Substitutions in an antibody Fv designed against a RelE/ParE family toxin

The target is a type II toxin-antitoxin system RelE/ParE family toxin from Nitrobacteraceae.

Target sequence: MQLRYSRYVRSDLDTIWDTIAPHGVFTADAWLDKIEARFAQLLQFPYSAPIHSEIAANARALVVERWLVIYSVTSDSVDIIRVVDGARDLSRLDLPTD

Starting Fv, numbered sequentially along each chain: VH: QVQLVQSGAEVKKPGSSVKVSCKASGGSFSFTFISWVRQAPGQGLEWMGWIFPGSGYPNYAQKFQGRVIITADESSNTAYMELNSLKSEDTAVYYCAKDGETVEGGITTVTLGEFKIWGQGTMVTVSS VL: DIVLTQTPLSLPVSLGDQASISCRSSQSLVHSEGNTFLHWYLQKPGQSPKLLIYKVSNRASGVPDRFSGSGSGTDFTLKISRVEAEDLGVYFCSQLDHNPRVTFGAGTKLELK

The two are predicted to dock like this:
């Protein structure tokens, strides 16, 4: 089993950190930890979040409070695609072309 | 270039607990898993479980479920393994190990169970 | 859990011999996308295990080409074309299942006759 991270994931997390950090650096770190912990949860429970075909075929979205972890599942990997604000227009989201 | 440095050897009595630390240097625990593997003297390797740092959701081998607690602190790059209700059969060297990761085309792949980096081991002796 | 059975448990050799170590799994390790998460480690006396071969046949960085891995399904083999003194130690196979959980074979001790 593999865990794969798209090229957007690090910058998505950086953007989230930057949004929260003016309100407290420890708070921003705690939220990133909480979001990142859900990546491991998806390895244990890969089908726990519903399919969101409006984003991409076989895309799933896990809710982490106001954030969404957008991912897909193969037979041997969980692919973390994006981590975005839940209020964002998901139909306009840039996705990796692979 | 990541190195895993473990806490020192411990001698324990039956019924007590031990907590072994594993600190990463030359890199971070970001987006990766830390496993604990033990080896009794003259015996083979036993996988105990893994954790994703910052997660409250470790995965344990069935044999150790209920006795082992694996935790991690991403801000200090340190993982911990605590084994409770120690018995003489728990005398072993305890290793932490990190999965390999590769980056191709901006995609980072972590292969769980492909232990590329190992700590030096921590001897835990349980005797009365 | 998936059981890995290594044979032989002890393999006495002379330096320069070819060596062959078997690892058999209780279930097929082939995933639908063709990956097989079977790995080999070498542990020298007093040292931590070191990754030797990953995903059946891929040599880890710094591993000499006298080591080769092969196999599919349930049957896997590690070969050493010419044993050198630095190759002595205990060889372990490992696998990752879909749970995911890791299991190791019992080990094969490569030792001088």
């Amino acid at each position: 089993m593999q865990l794969r991270y798209s090229r957007y994931v690090r910058s998505d997390l950086d953007t989230i950190w930057d949004t929260i950090a003016p309100h407290g650096v420890f708070t921003a770190d705690a939220w990133l930890d909480k979001i990142e912990a859900r990546f491991a949860q998806l390895l244990q429970f890969p089908y726990s979040a519903p399919i969101h075909s409006e984003i991409a075929a076989n895309a799933r979205a896990l809710v982490v409070e106001r954030w969404l972890v957008i991912y897909s599942v193969t037979s041997d990997s969980v692919d973390i695609i994006r981590v975005v604000d839940g209020a964002r227009d998901l139909s306009r989201l840039d996705l990796p072309t692979d | 270039q990541v190195q895993l440095v473990q806490s020192g050897a411990e001698v324990k009595k039956p019924g007590s607990s031990v907590k072994v630390s594993c600190k990463a240097s030359g890199g971070s625990f970001s987006f990766t898993f830390i496993s604990w593997v033990r080896q009794a003297p003259g015996q083979g390797l036993e996988w105990m479980g893994w954790i994703f740092p910052g997660s409250g959701y470790p995965n344990y081998a069935q044999k150790f479920q209920g006795r082992v607690i694996i935790t991690a602190d991403e801000s200090s790059n340190t993982a911990y393994m605590e084994l409770n209700s120690l018995k003489s059969e728990d005398t072993a060297v305890y290793y932490c190990a990190k999965d390999g990761e590769t980056v191709e085309g901006g995609i980072t792949t972590v292969t769980l169970g492909e232990f590329k980096i190992w700590g030096q081991g921590t001897m835990v002796t349980v005797s009365s | 859990d998936i059981v890995l059975t290594q044979t032989p448990l002890s393999l006495p050799v002379s330096l320069g011999d070819q060596a062959s170590i078997s690892c058999r799994s209780s279930q097929s390790l082939v995933h639908s996308e063709g990956n097989t998460f079977l790995h080999w480690y070498l542990q020298k006396p007093g040292q931590s295990p070191k990754l030797l071969i990953y995903k059946v046949s891929n040599r880890a960085s710094g591993v000499p080409d006298r080591f080769s891995g092969s196999g599919s399904g349930t049957d896997f083999t590690l070969k050493i074309s010419r044993v050198e003194a630095e190759d002595l130690g205990v060889y372990f196979c490992s696998q990752l299942d879909h749970n995911p959980r890791v299991t190791f074979g019992a080990g094969t001790k490569l030792e001088l006759k």

All structures and binding effects described here are computed, not measured.

Changing heavy-chain Ser30 to Gln, in CDR-H1, gives a predicted gain. Serine only grazes target Arg10, whereas glutamine hydrogen-bonds to both Arg10 and Glu36. Its longer reach and an amide that can both donate and accept hydrogen bonds probably suit these oppositely charged helical residues. This variant becomes the incumbent, the best design so far.

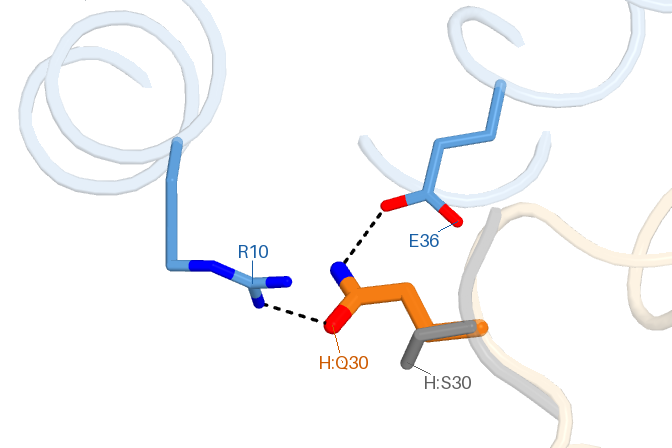
Heavy-chain Ser30 to Gln near target Arg10 and Glu36, with the old side chain in gray, the new one in orange and target residues in blue. Here and below, any dashes link polar atoms that lie close in one sampled model; the text counts only contacts that most of the models share.

Combining heavy-chain Phe31 to Arg with light-chain His31 to Tyr leaves computed binding about level. Arginine keeps the backbone hydrogen bond to target Tyr5 and forms a salt bridge with Glu36. However, it loses contact with target Phe39, brings a positive charge near Arg10, and heavy-chain Gln30 gives up its hydrogen bonds. Neither light-chain side chain engages the target consistently. The incumbent stays.

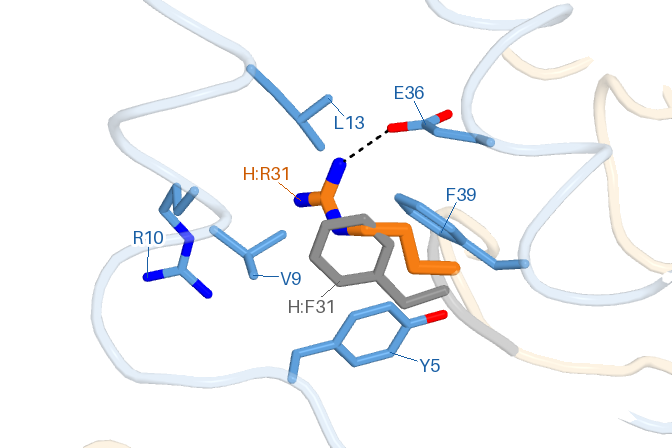
Heavy-chain Phe31 to Arg among target Tyr5, Arg10, Leu13, Glu36 and Phe39.

With heavy-chain Gly54 to Leu and Ile107 to Val, the modelled interface deteriorates sharply. In CDR-H2, glycine's faint contact with target Asp33 gives way to leucine resting against Glu36. In CDR-H3, valine skims target Arg4 and Tyr5 much as isoleucine does. Leucine may strain its loop or crowd the acidic helix, but neither substitution is isolated, and both are dropped.

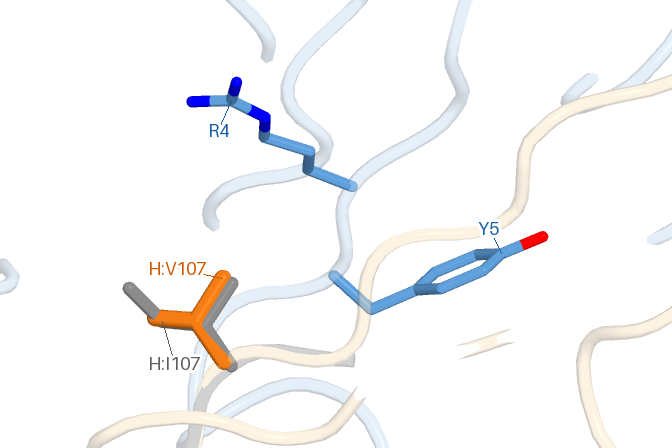
Heavy-chain Ile107 to Val beside target Arg4 and Tyr5.

Heavy-chain Val110 to Ile makes little predicted difference. Both residues form a backbone hydrogen bond with target Leu3, which plausibly leaves room for either branched side chain. Nearby, heavy-chain Leu112 gains contact with target Met1, while heavy-chain Phe31 loses its bond to Tyr5. Valine remains.

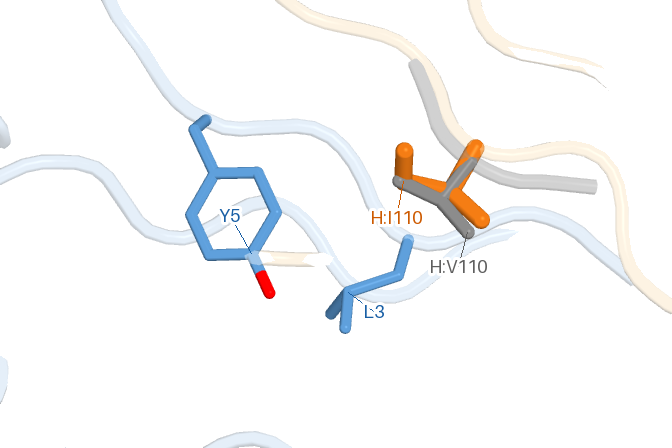
Heavy-chain Val110 to Ile beside target Leu3 and Tyr5.

Light-chain Phe37 to Arg, in CDR-L1, produces a large predicted loss. The phenyl ring lies against target Met1 and Asp76, and the arginine variant cannot be placed reliably. Although arginine could in principle pair with Asp76, the result suggests that a flat, nonpolar surface against Met1 matters more. Phenylalanine stays.

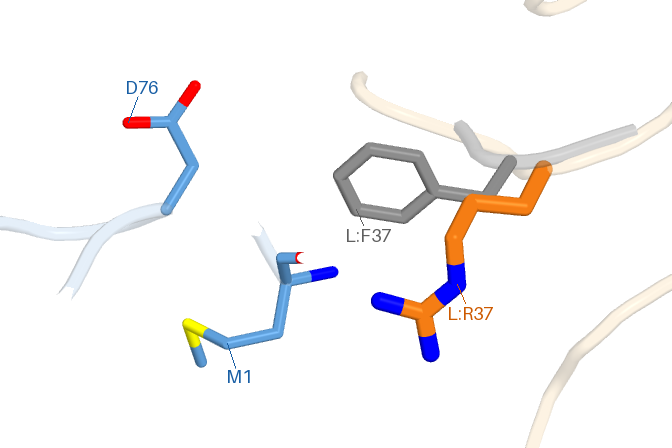
Light-chain Phe37 to Arg near target Met1 and Asp76.

On its own, heavy-chain Phe31 to Arg comes out roughly even in the prediction and is not adopted. The salt bridge to target Glu36 again comes with an unfavorable approach to Arg10, lost contact with Phe39 and the loss of the hydrogen bonds from heavy-chain Gln30. The adjacent glutamine and arginine appear to compete for the same partner, so one interaction replaces another.

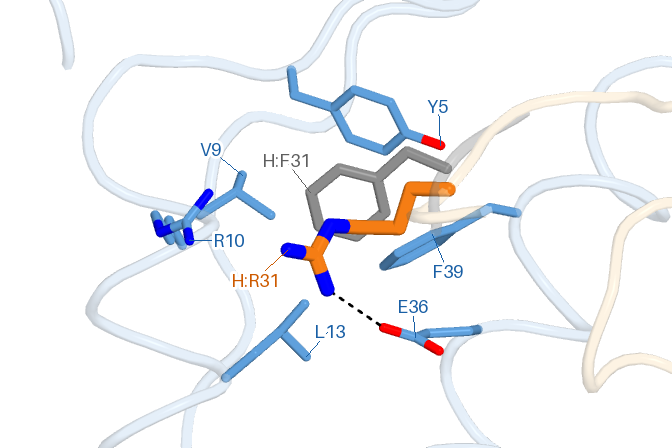
Heavy-chain Phe31 to Arg with target Tyr5, Arg10, Leu13, Glu36 and Phe39.

Reverting heavy-chain Gln30 to Ser while changing light-chain Ser32 to Thr is expected to hurt. Serine cannot maintain the hydrogen bonds to target Arg10 and Glu36, and the light-chain residue only brushes target Ser75 in either form. Given the first variant, removal of the glutamine is the likely cause. The incumbent stands.

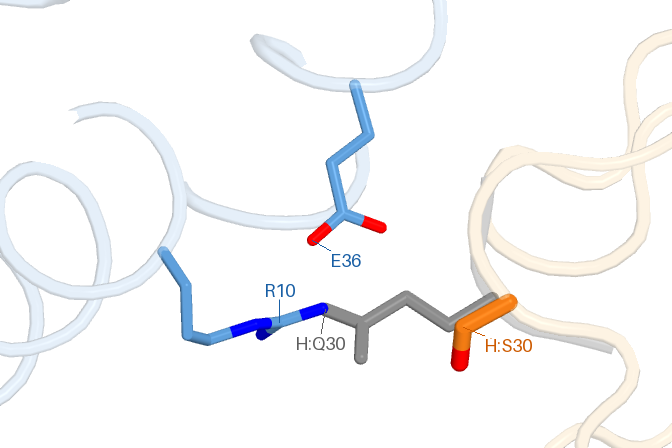
Heavy-chain Gln30 to Ser near target Arg10 and Glu36.

A variant carrying heavy-chain Thr111 to Ser and light-chain Leu96 to Trp falls far behind in the prediction. In the incumbent, the threonine lies against target Gln2 and hydrogen-bonds to it, while the CDR-L3 leucine contacts Met1. The variant yields no dependable structure, so the effects of trimming one side chain and enlarging the other cannot be separated here. Neither is kept.

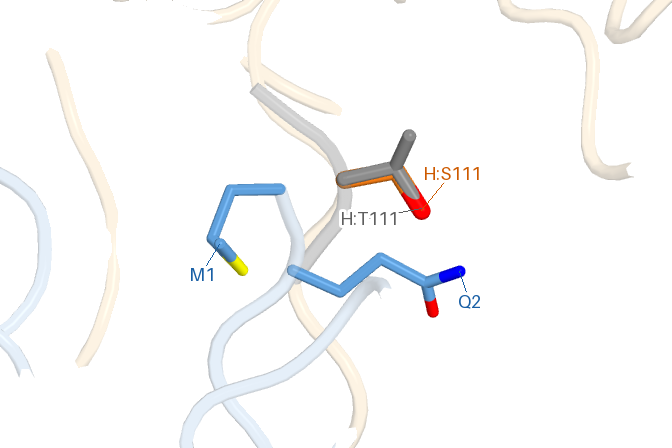
Heavy-chain Thr111 to Ser beside target Met1 and Gln2.

Computed binding also goes down steeply with light-chain Leu96 to Trp alone, which is discarded. Tryptophan still contacts target Met1, but heavy-chain Phe33 loses contact with target Ala40. The bulky indole may shift how the Fv sits on the target. This substitution could account for the preceding loss, leaving the effect of heavy-chain Ser111 unknown.

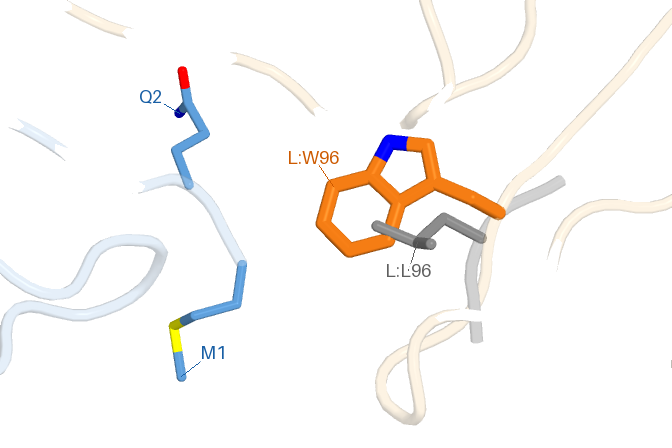
Light-chain Leu96 to Trp beside target Met1 and Gln2.

Heavy-chain Thr108 to Asp together with light-chain Ser32 to Asn brings a large predicted loss and is set aside. The threonine rests against target Tyr5 and pairs with its backbone, whereas the serine has only marginal contact with target Ser75. The variant's placement is uncertain. Aspartate favors extended strands less than threonine does and is costly to bury, making it a plausible but unproven cause.

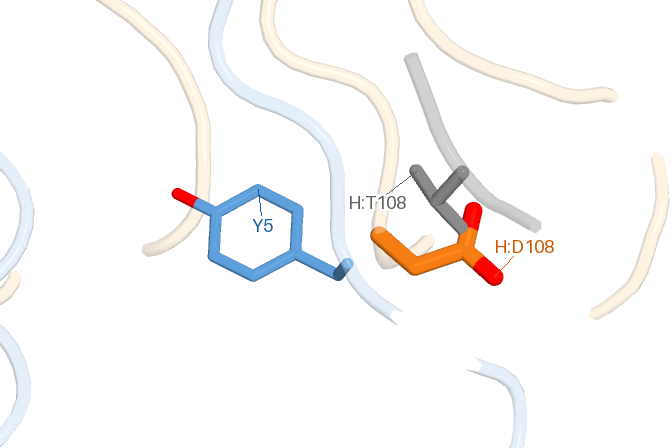
Heavy-chain Thr108 to Asp near target Tyr5, with the variant overlaid on the incumbent's pose.

For heavy-chain Ser55 to Leu with light-chain Asn35 to Asp, the modelled interface deteriorates severely. Serine sits against target Ala37, and asparagine hydrogen-bonds to target Asp76. No reliable arrangement emerges for the variant. Leucine may be too large so close to the helix, and aspartate would set one negative charge against another. Either could be responsible, and both are dropped.

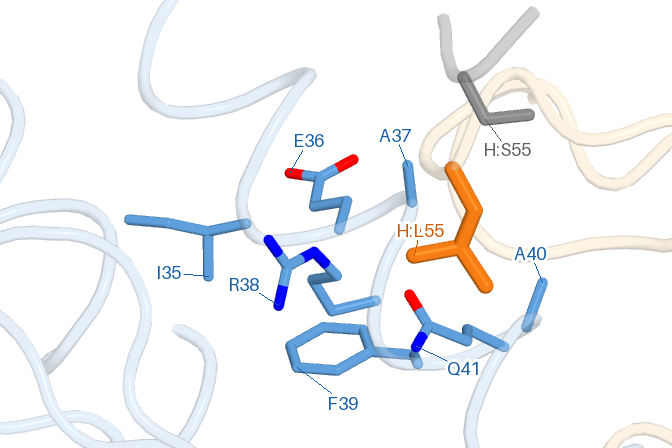
Heavy-chain Ser55 to Leu near target Glu36, Ala37 and Ala40, with the variant overlaid on the incumbent's pose.

Heavy-chain Ile107 to Ser lowers computed binding. Isoleucine makes glancing contact with target Arg4 and Tyr5, and serine extends this just as loosely to Ser6 and Arg7. These contacts do not explain the loss, though isoleucine may help shape CDR-H3. It is retained.

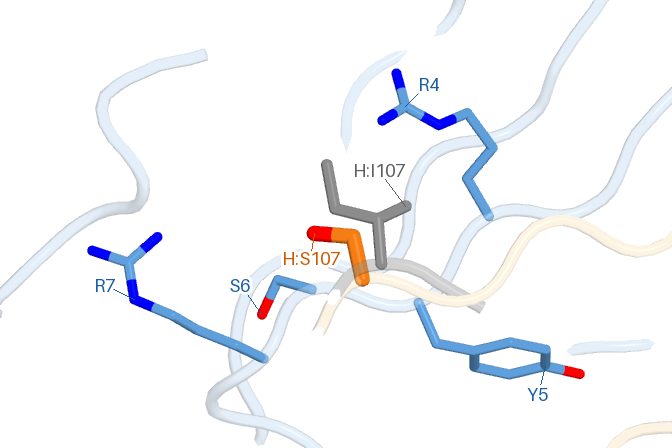
Heavy-chain Ile107 to Ser alongside target Arg4, Tyr5, Ser6 and Arg7.

Pairing heavy-chain Val110 to Ile with light-chain Phe37 to Tyr gives a large predicted gain. Isoleucine preserves the backbone bond to target Leu3. Tyrosine keeps a ring against target Met1 and adds hydrogen bonds to the Met1 backbone and to Asp76, while light-chain Asn35 loses its own bond to Asp76. Because the isoleucine was neutral alone, tyrosine probably supplies the gain, although the two may cooperate. Unlike arginine, it adds polarity without sacrificing the ring. Both substitutions enter the incumbent.

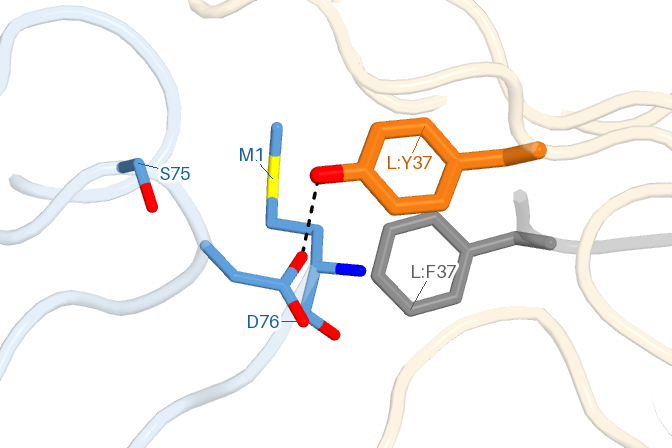
Light-chain Phe37 to Tyr with target Met1, Ser75 and Asp76.

Changing heavy-chain Thr109 to Gln and Leu112 to Lys is expected to hurt considerably. Threonine contacts target Gln2 and hydrogen-bonds to Arg4, while leucine pairs with the backbone of Met1 and lies against Gln2 and Leu43. The variant has no trustworthy modelled position. Glutamine may loosen the strand pairing, or lysine may put a charge against nonpolar Leu43, but their effects are not separable. The incumbent is unchanged.

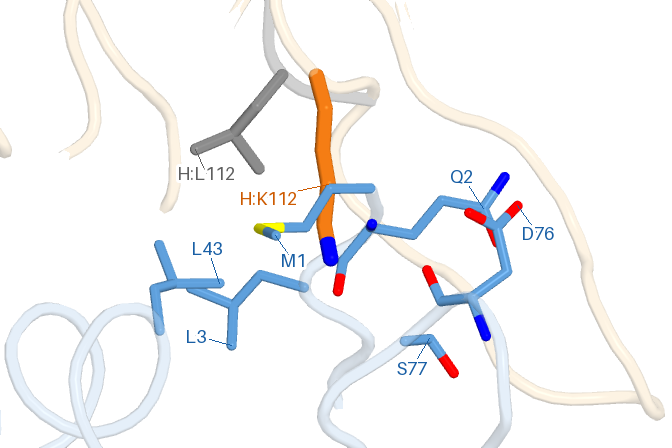
Heavy-chain Leu112 to Lys near target Met1, Gln2 and Leu43, with the variant overlaid on the incumbent's pose.

With heavy-chain Phe31 to Arg and light-chain Glu33 to Asn, computed binding goes up. Arginine keeps the contacts with target Tyr5 and Leu13 and forms its salt bridge to Glu36, again at the expense of heavy-chain Gln30. Asparagine adds a hydrogen bond to the backbone of target Ser75 and removes a negative charge that lay near Asp76 in the starting design. Arginine's earlier neutrality points to asparagine as the source, but the background has changed and asparagine is not tested alone. Both are carried forward.

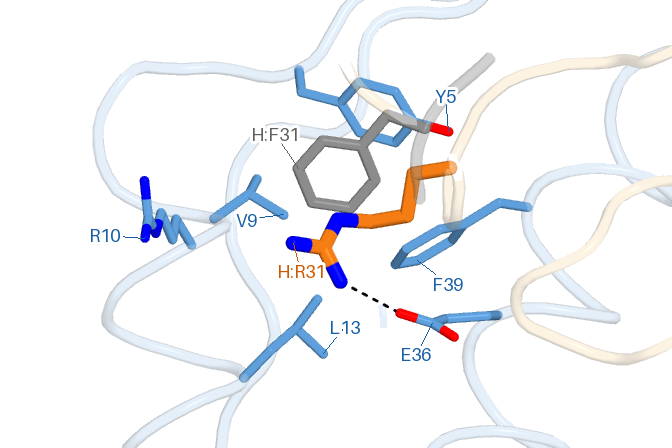
Heavy-chain Phe31 to Arg surrounded by target Tyr5, Arg10, Leu13, Glu36 and Phe39.

This variant is the best overall and comes out far ahead of the start in the prediction, with a confidently modelled interface. It carries heavy-chain Gln30, Arg31 and Ile110 and light-chain Asn33 and Tyr37.

Final Fv: VH: QVQLVQSGAEVKKPGSSVKVSCKASGGSFQRTFISWVRQAPGQGLEWMGWIFPGSGYPNYAQKFQGRVIITADESSNTAYMELNSLKSEDTAVYYCAKDGETVEGGITTITLGEFKIWGQGTMVTVSS VL: DIVLTQTPLSLPVSLGDQASISCRSSQSLVHSNGNTYLHWYLQKPGQSPKLLIYKVSNRASGVPDRFSGSGSGTDFTLKISRVEAEDLGVYFCSQLDHNPRVTFGAGTKLELK

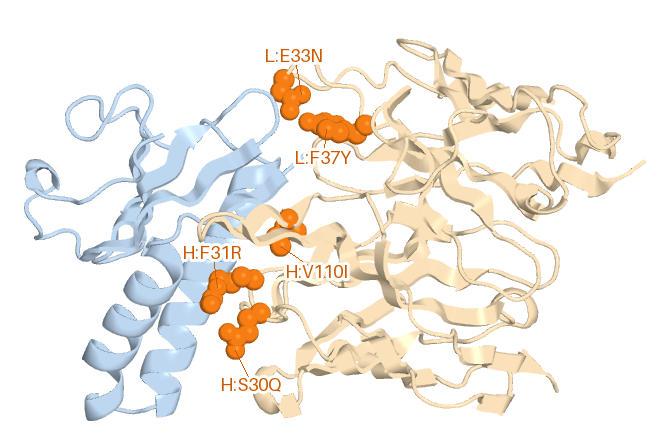
The final complex, with the target in pale blue, the Fv in pale orange and side chains that differ from the start as orange spheres.

The predictions favor a binder that pairs its backbone with target Met1, Leu3 and Tyr5, as heavy-chain residues 108 to 112 do with threonines and branched nonpolar side chains. On the helices, heavy-chain Phe33, Phe52 and Tyr57 provide aromatic cover around target Ala40, and heavy-chain Gln30 or Arg31 provides a long polar partner for Glu36, with little sign that their effects add. Around target Met1, Ser75 and Asp76, the favored light chain has a hydrogen-bonding ring at position 37, neutral amides at 33 and 35, and leucine at 96.

The substitutions that the predictions disfavor individually are light-chain Arg37 and Trp96 and heavy-chain Ser107. Evidence from paired substitutions argues more tentatively against bulk at heavy-chain positions 54 and 55, charges at heavy-chain positions 108 and 112, and acidic side chains facing target Asp76.